# Nanobody design review: a bacterial peptidyl-prolyl cis-trans isomerase

Target, the bacterial peptidyl-prolyl cis-trans isomerase: MPAITTDSGLKYEDLTEGAGDEATKGANVVVHYTGWLTDGQKFDSSKDRNEPFSFPLGAGHVIRGWDEGVQGMKVGGVRKLTIPPELGYGVRGAGGVIPPNATLVFEVELLGI

Starting nanobody, numbered sequentially along the chain: EVQLLESGGGLVQPGGSLRLSCAASGRSISTLVVGWFRQAPGKGREFVATIGLSASLTYYGDSVKGRFTISRDNSKNTAYLQMNSLRAEDTAVYYCAASRHVIAISFSEGQVDYWGQGTQVTVSS

Predicted structure:
Amino acid sequence: MPAITTDSGLKYEDLTEGAGDEATKGANVVVHYTGWLTDGQKFDSSKDRNEPFSFPLGAGHVIRGWDEGVQGMKVGGVRKLTIPPELGYGVRGAGGVIPPNATLVFEVELLGI
Amino acid sequence: EVQLLESGGGLVQPGGSLRLSCAASGRSISTLVVGWFRQAPGKGREFVATIGLSASLTYYGDSVKGRFTISRDNSKNTAYLQMNSLRAEDTAVYYCAASRHVIAISFSEGQVDYWGQGTQVTVSS
């Protein structure tokens, strides 16, 4: 699927389109993910811990780029998110993990709802 | 090995204030989302507040908004919960909690990677 840029500046691309249920606002979604900086440095992965991550979608429990970007995924899908800093950690970054003004790249696999 | 140690609990009159501290060891707090849960007698744990990796990324439970403030001091490896305008219903054991998932701003009990032992807060006239 071609990459899409939304009005917020979020970019997403479905690397694998899922065949299962669609993730909508209010769902408790279960994912695996890996996150990188734009230079290719990995900063986090649920796969490294072999433990999926779950959260209530659209509830502000994750960075805004995730609350927007995971919506519309279907179970079994893999989506690449390119998250501008205003939808992530902004000009301040995050304590030596995320530099200031960082664009974040994620691959998110929706495992279930 | 990450450990979280709460302090600052005690007995306080209604309308009073307390500040809880959560000192971390074994890992820099700068890599953790930190929060507080509380458990009143005979009840399940209730989410209180979280602070993300950035001090400006905070989330509060509805029952404490406007009265409690969560903060962090990475140089002291410590997070704080300032509790103002305390009420009898705030009586509980307060638990520090932390998560390694850097994209989280808030978390449920099941997403917590590290728990403290708890500190008692009692609000009584």
């Amino acid at each position: 699927m071609p990459a899409i840029t939304t009005d917020s500046g979020l970019k997403y691309e479905d690397l694998t389109e899922g065949a299962g249920d669609e993730a909508t606002k209010g769902a408790n979604v279960v994912v695996h993910y890996t996150g990188w900086l734009t230079d290719g440095q990995k900063f986090d992965s649920s796969k490294d811990r072999n433990e999926p991550f779950s959260f209530p979608l659209g509830a502000g429990h994750v960075i805004r780029g995730w609350d927007e970007g995971v919506q519309g995924m279907k179970v079994g899908g893999v989506r690449k998110l390119t998250i501008p800093p205003e939808l992530g950690y902004g000009v301040r970054g995050a304590g030596g993990v995320i530099p200031p003004n960082a664009t974040l790249v994620f691959e998110v696999e929706l495992l279930g709802i | 090995e990450v450990q979280l140690l709460e302090s600052g609990g005690g007995l306080v009159q209604p309308g009073g204030s307390l500040r809880l501290s959560c000192a971390a060891s074994g890992r820099s707090i700068s890599t953790l989302v930190v929060g507080w849960f509380r458990q009143a007698p005979g009840k399940g744990r209730e989410f209180v507040a979280t602070i993300g990796l950035s001090a400006s990324l905070t989330y509060y439970g509805d029952s404490v908004k406007g009265r409690f403030t969560i903060s962090r001091d990475n140089s002291k490896n410590t997070a704080y919960l300032q509790m103002n305008s305390l009420r009898a219903e705030d009586t509980a054991v307060y638990y520090c909690a932390a998560s390694r998932h850097v994209i989280a701003i808030s978390f449920s009990e099941g997403q917590v990677d590290y728990w403290g032992q708890g500190t008692q807060v009692t609000v009584s006239s």

All structures and outcomes here were computed rather than measured, with each effect judged by comparing predicted interfaces.

## Round 1: p.Val102Ala + p.Ile105Met

Both mutations lay in the binder's CDR3. Val102 rested against target Phe43 and Asp44, with backbone hydrogen bonds to Asp44 and Tyr89. Ile105 touched target Val62 and paired its backbone with that of His61.

Computed binding went down, and the starting design remained the running best. No reliable pose emerged, and neither mutation could be blamed individually.

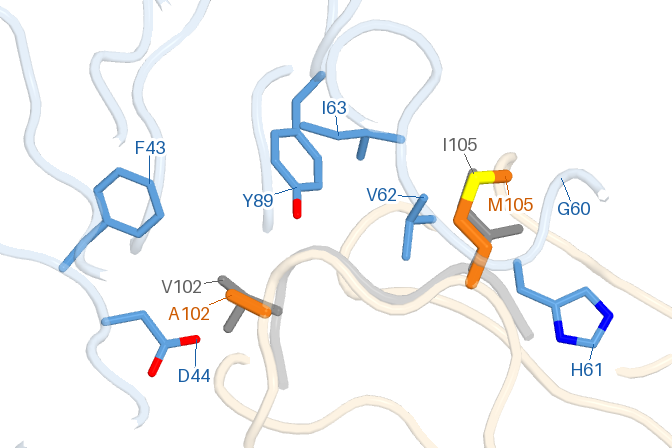
p.Val102Ala + p.Ile105Met near target Phe43, Asp44, His61 and Val62, with old side chains gray, new ones orange and target residues blue. Throughout, dashed lines are the polar contacts of just the one model drawn; the text goes by what most predictions agree on, which may be fewer bonds.

## Round 2: p.Gln111Tyr

Binder Gln111, in CDR3, lay against target Phe53 and hydrogen-bonded to the backbone of Ser54 on the same strand.

The calculation disfavored tyrosine and could not place the variant with confidence. A rigid ring may have been unable to reproduce the flexible amide's hydrogen bond.

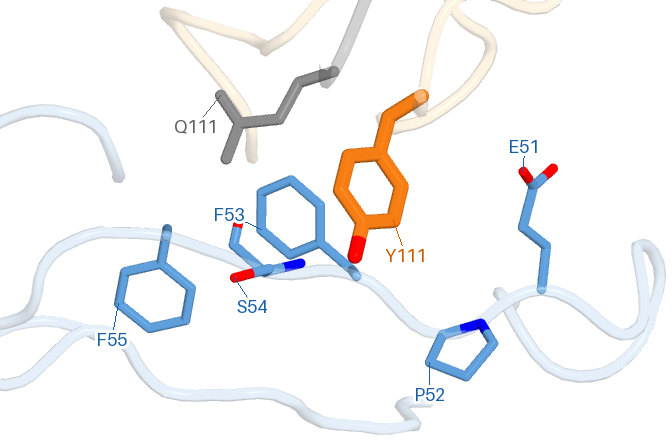
p.Gln111Tyr beside target Phe53 and Ser54.

## Round 3: p.Ile105Met + p.Ser106Asn

Binder Ile105 and Ser106 both formed backbone hydrogen bonds with target His61, while also touching Val62 and His61, respectively.

This pair lowered computed binding and left the pose uncertain. Methionine, shared with round 1, may have held the backbone less firmly than a β-branched residue, but it was never tested alone.

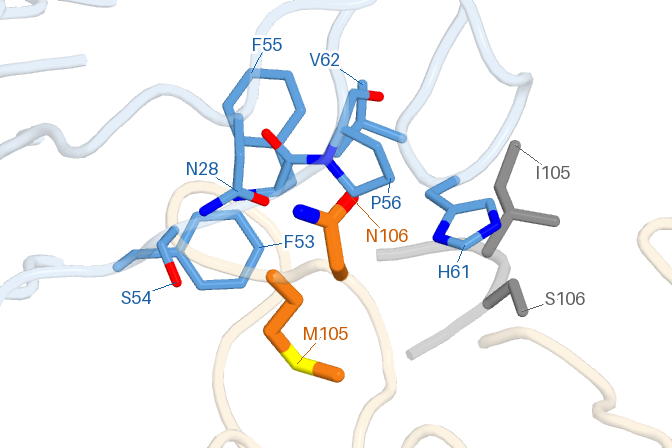
p.Ile105Met + p.Ser106Asn, overlaid on the earlier design's pose, near target His61 and Val62.

## Round 4: p.Gln111Trp

Tryptophan replaced the binder glutamine that met target Phe53 and the Ser54 backbone.

Computed binding fell, with no dependable pose. Together with round 2, this suggested that the strand edge suited a slender polar side chain better than a bulky aromatic one.

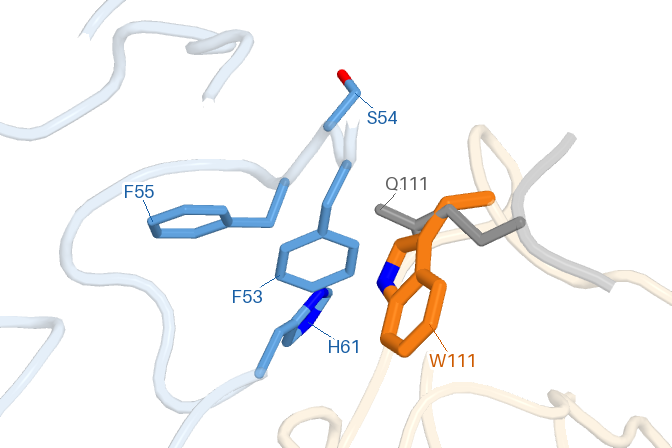
p.Gln111Trp next to target Phe53 and Ser54.

## Round 5: p.Leu53Trp + p.Ile105Val

Binder Leu53, in CDR2, touched Ala94 and Val97 in a target loop. Binder Ile105 sat against target Val62, its backbone bonded to His61.

Computed binding rose sharply, and this variant became the running best. Trp53 kept the leucine's contacts and also reached target Phe43, Tyr89, Gly95 and Ile98. Val105 preserved the isoleucine's interactions and added target Ile63. Binder Ser54 now met target Tyr89 and hydrogen-bonded to the Gly93 backbone, while binder Val102 lost touch with Phe43. The broad indole plausibly covered this largely nonpolar patch more fully, although the two mutations were not separated.

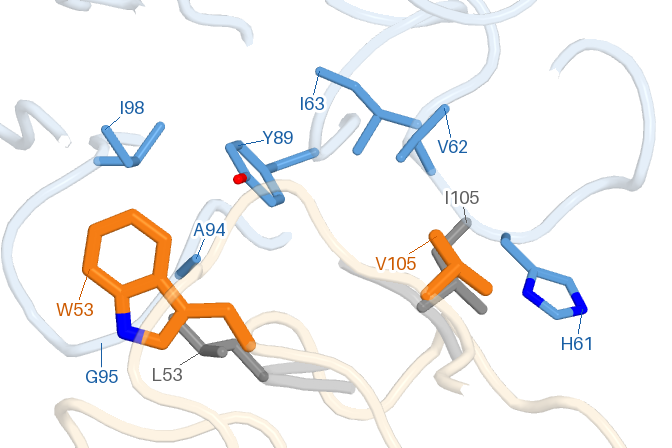
p.Leu53Trp + p.Ile105Val among target Val62, Ile63, Tyr89, Ala94 and Ile98.

## Round 6: p.Val102Leu

In the running best, binder Val102 contacted target Asp44 and hydrogen-bonded to Tyr89 through its backbone.

Leucine was strongly disfavored by the calculation and was dropped. The prediction settled on no trustworthy pose, so contacts could not explain why one extra carbon mattered so much here.

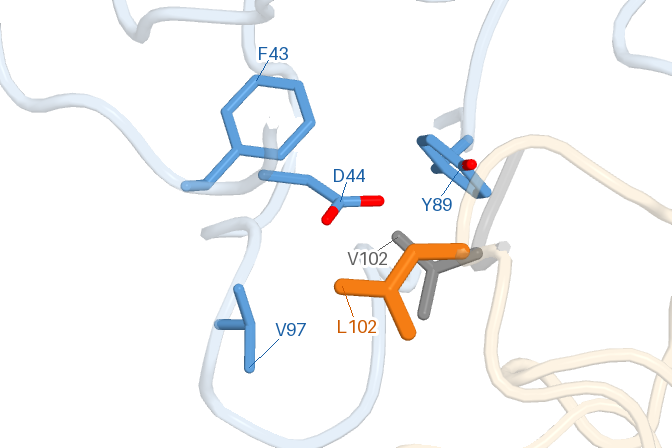
p.Val102Leu near target Phe43, Asp44 and Tyr89.

## Round 7: p.Ser106Tyr

Binder Ser106 lay against target His61, and their backbones were hydrogen-bonded.

Computed binding went up, and Tyr106 joined the running best. It retained both interactions. Binder Tyr59 in CDR2 gained a hydrogen bond to target His61, and binder Val105 picked up His61 while losing Ile63. The aromatic ring probably gave the histidine a broader surface to rest on.

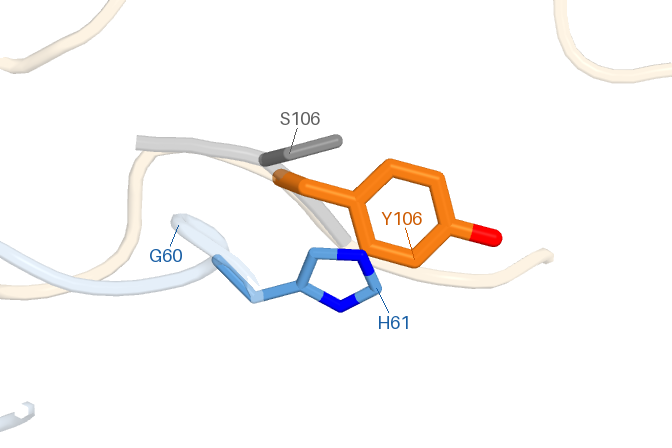
p.Ser106Tyr beside target Gly60 and His61.

## Round 8: p.Ile103Arg + p.Tyr106Phe

Binder Ile103, in CDR3, occupied a pocket of target Tyr33, Phe53, Ile63, Trp66 and Phe106, and paired its backbone with Ile63. Binder Tyr106 rested on target His61.

A steep drop in computed binding followed, with no credible pose, and the running best stood. Burying arginine's charge in a hydrophobic pocket was the likelier cause, but the loss of the tyrosine hydroxyl was not assessed separately.

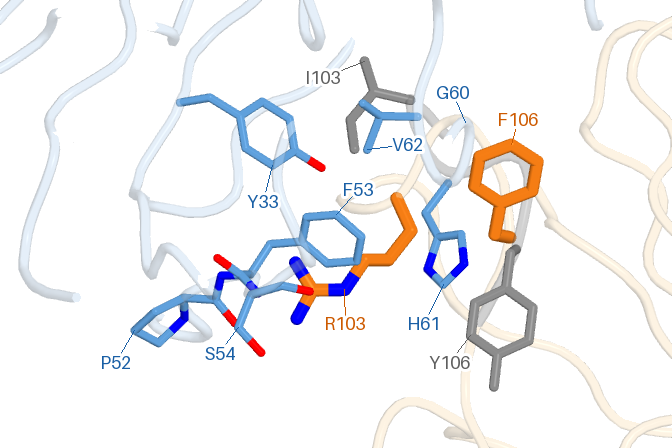
p.Ile103Arg + p.Tyr106Phe, overlaid on the earlier design's pose, near target Tyr33, Phe53 and His61.

## Round 9: p.Val102Leu

This mutation was tried again, now with Tyr106 in the binder. Val102 touched target Phe43 and Asp44, with a backbone hydrogen bond to Tyr89.

Computed binding was essentially unchanged, and valine stayed. Leu102 kept the Asp44 contact and Tyr89 bond, gained a backbone bond to Asp44 and lost Phe43. The contrast with round 6 suggested that tolerance for leucine depended on the surrounding design, or that the earlier prediction overstated its cost.

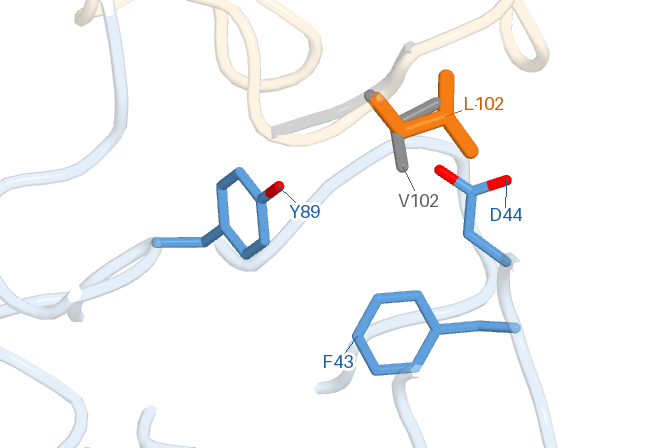
p.Val102Leu with target Phe43, Asp44 and Tyr89.

## Round 10: p.Ser54Leu + p.Ile103Trp

Binder Ser54, in CDR2, touched target Tyr89 and hydrogen-bonded to the Gly93 backbone. Binder Ile103 filled the aromatic-lined pocket around target Trp66.

The calculation heavily disfavored the pair and gave no reliable pose. Tryptophan may have overfilled the pocket, and leucine lacked serine's hydrogen-bonding hydroxyl. Either change could have been responsible.

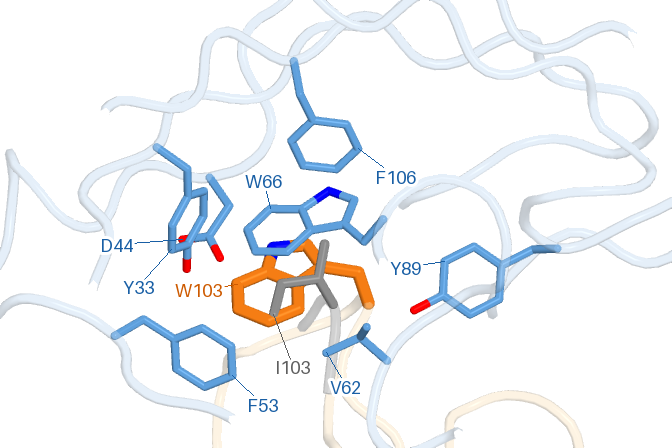
p.Ile103Trp among target Tyr33, Phe53, Trp66 and Phe106.

## Round 11: p.Tyr106Glu

Glutamate replaced binder Tyr106, which leaned on target His61 and bonded to its backbone.

Computed binding went far down, and the pose became uncertain. A flexible, charged side chain was presumably a poor substitute for a ring, and its carboxylate may have been costly to strip of water.

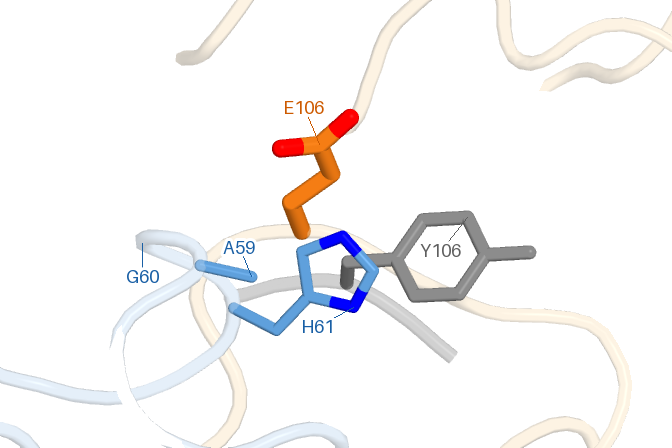
p.Tyr106Glu near target Ala59, Gly60 and His61.

## Round 12: p.Tyr106His

Histidine was tried in place of the same binder tyrosine, opposite target His61.

It was disfavored by the calculation, so Tyr106 remained. His106 kept both the packing and the backbone bond, but binder Tyr59 lost its hydrogen bond to target His61. The smaller, more polar ring may have supported that arrangement less well.

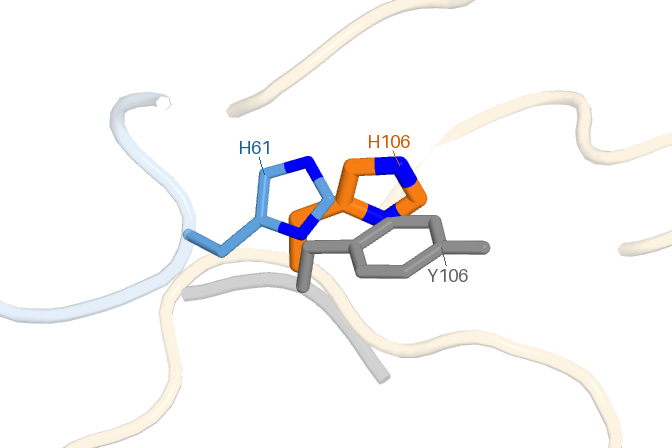
p.Tyr106His facing target His61.

## Round 13: p.Ile103Leu

Binder Ile103, seated among target Tyr33, Phe53, Ile63, Trp66 and Phe106, was exchanged for its isomer.

Computed binding declined, and isoleucine was kept. Leu103 retained the backbone bond to target Ile63 and still touched Tyr33, Phe53 and Trp66, but traded packing against Ile63 and Phe106 for Val62. Binder His101 also lost contact with target Glu51, as did binder Ala104 with target Phe53. With size and hydrophobicity nearly constant, the pocket appeared to select for side-chain shape.

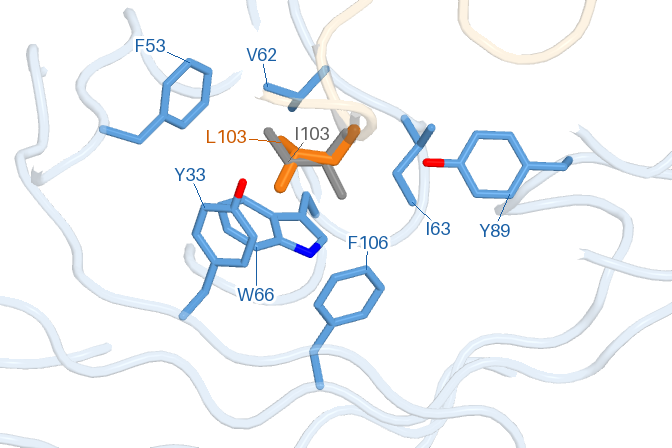
p.Ile103Leu among target Tyr33, Phe53, Val62, Ile63, Trp66 and Phe106.

## Round 14: p.Ser99Ile

Binder Ser99, near the start of CDR3, had no consistent contact with the target.

The calculation favored isoleucine, which entered the running best. Ile99 only grazed target Phe53, while binder Val102 regained its backbone hydrogen bond to Asp44. So little direct contact hardly explained the gain; the β-branched side chain may instead have steadied CDR3.

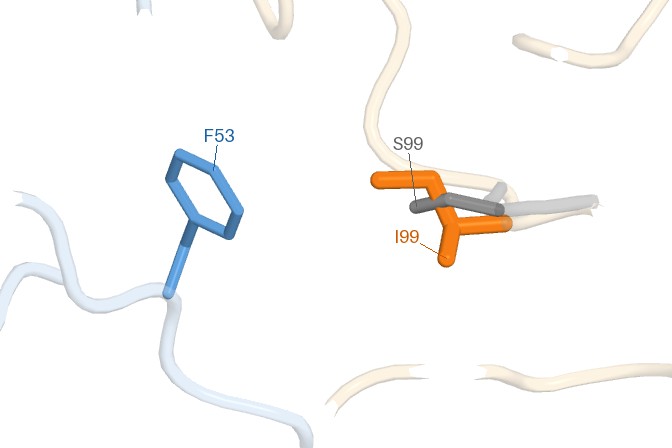
p.Ser99Ile near target Phe53.

## Round 15: p.Asp113Tyr

Binder Asp113, late in CDR3, sat close to target Glu51, another negative charge.

Computed binding held about level, and the running best kept Asp113. Tyr113 removed the like-charge pairing and lay against Glu51. Any repulsion there had probably been weak, perhaps screened by solvent.

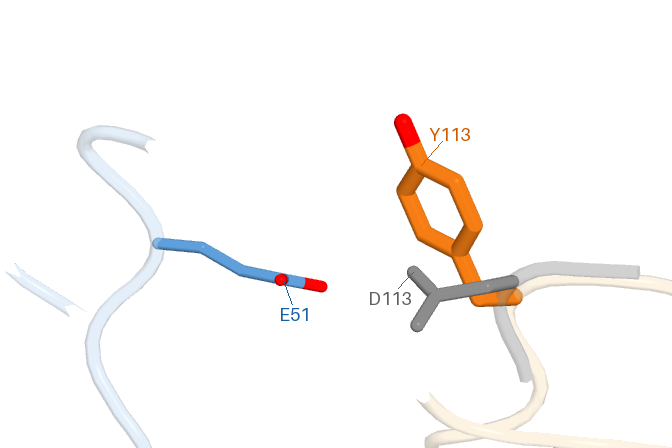
p.Asp113Tyr beside target Glu51.

## Round 16: p.Val102Phe

Binder Val102 nestled against target Phe43 and Asp44, with backbone hydrogen bonds to Asp44 and Tyr89.

Phenylalanine sent computed binding down sharply and was not carried forward. No convincing pose was found. The ring was probably too bulky for a position where even leucine had been neutral at best.

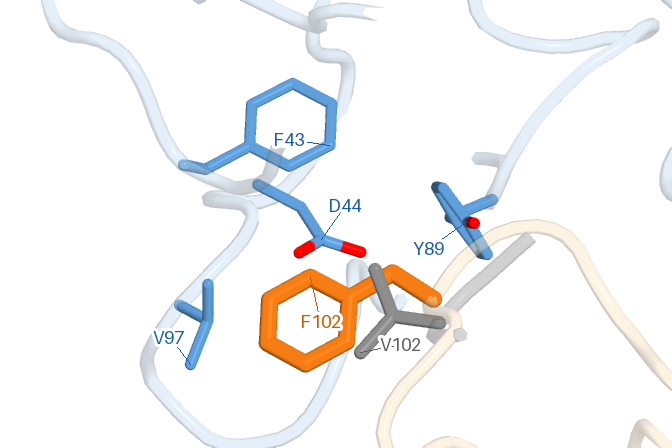
p.Val102Phe near target Phe43, Asp44, Tyr89 and Val97.

## The resulting design

The overall best came from round 14 and carried p.Leu53Trp + p.Ser99Ile + p.Ile105Val + p.Ser106Tyr. Its computed binding was far above that of the starting design, and its interface was predicted with confidence.

Final nanobody: EVQLLESGGGLVQPGGSLRLSCAASGRSISTLVVGWFRQAPGKGREFVATIGWSASLTYYGDSVKGRFTISRDNSKNTAYLQMNSLRAEDTAVYYCAAIRHVIAVYFSEGQVDYWGQGTQVTVSS

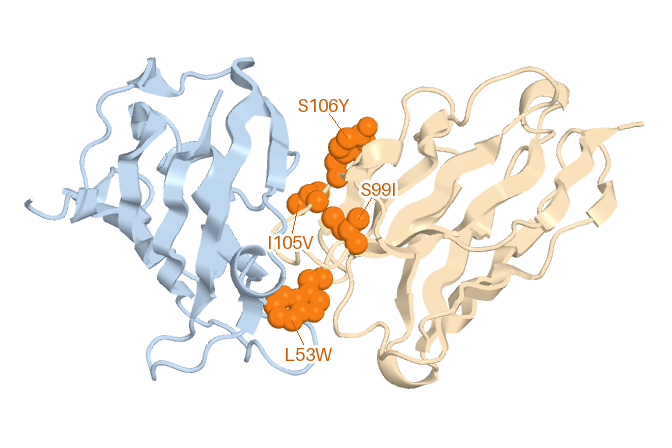
The whole final complex, with the target pale blue, the binder pale orange and side chains that differ from the start as orange spheres.

## What the predictions favored

The modelled interface centered on CDR3. The target's pocket of Tyr33, Phe53, Ile63, Trp66 and Phe106 preferred isoleucine at binder position 103, even over leucine. Beside it, a compact valine at binder 102 suited target Phe43 and Asp44. Binder His101, never varied, hydrogen-bonded to target Tyr33 and Arg49.

Backbone bonds from binder 103, 105 and 106 tied CDR3 to the target loop from His61 to Ile63. The calculation favored tyrosine at binder 106 and isoleucine at 99, the latter probably for indirect reasons. It also favored tryptophan at binder 53, spread across target Phe43, Tyr89 and the Ala94 to Ile98 loop, though only in combination with Val105. Binder Ser54 and Gln111 supplied polar contacts to the target backbone.

The predictions argued against bulky aromatics at binder 102 and 111, and against glutamate or histidine at 106. Arg103, Trp103, Leu54 and Met105 also merited caution, though each appeared only in disfavored pairs. Removing the negative charge at binder 113 brought no computed benefit.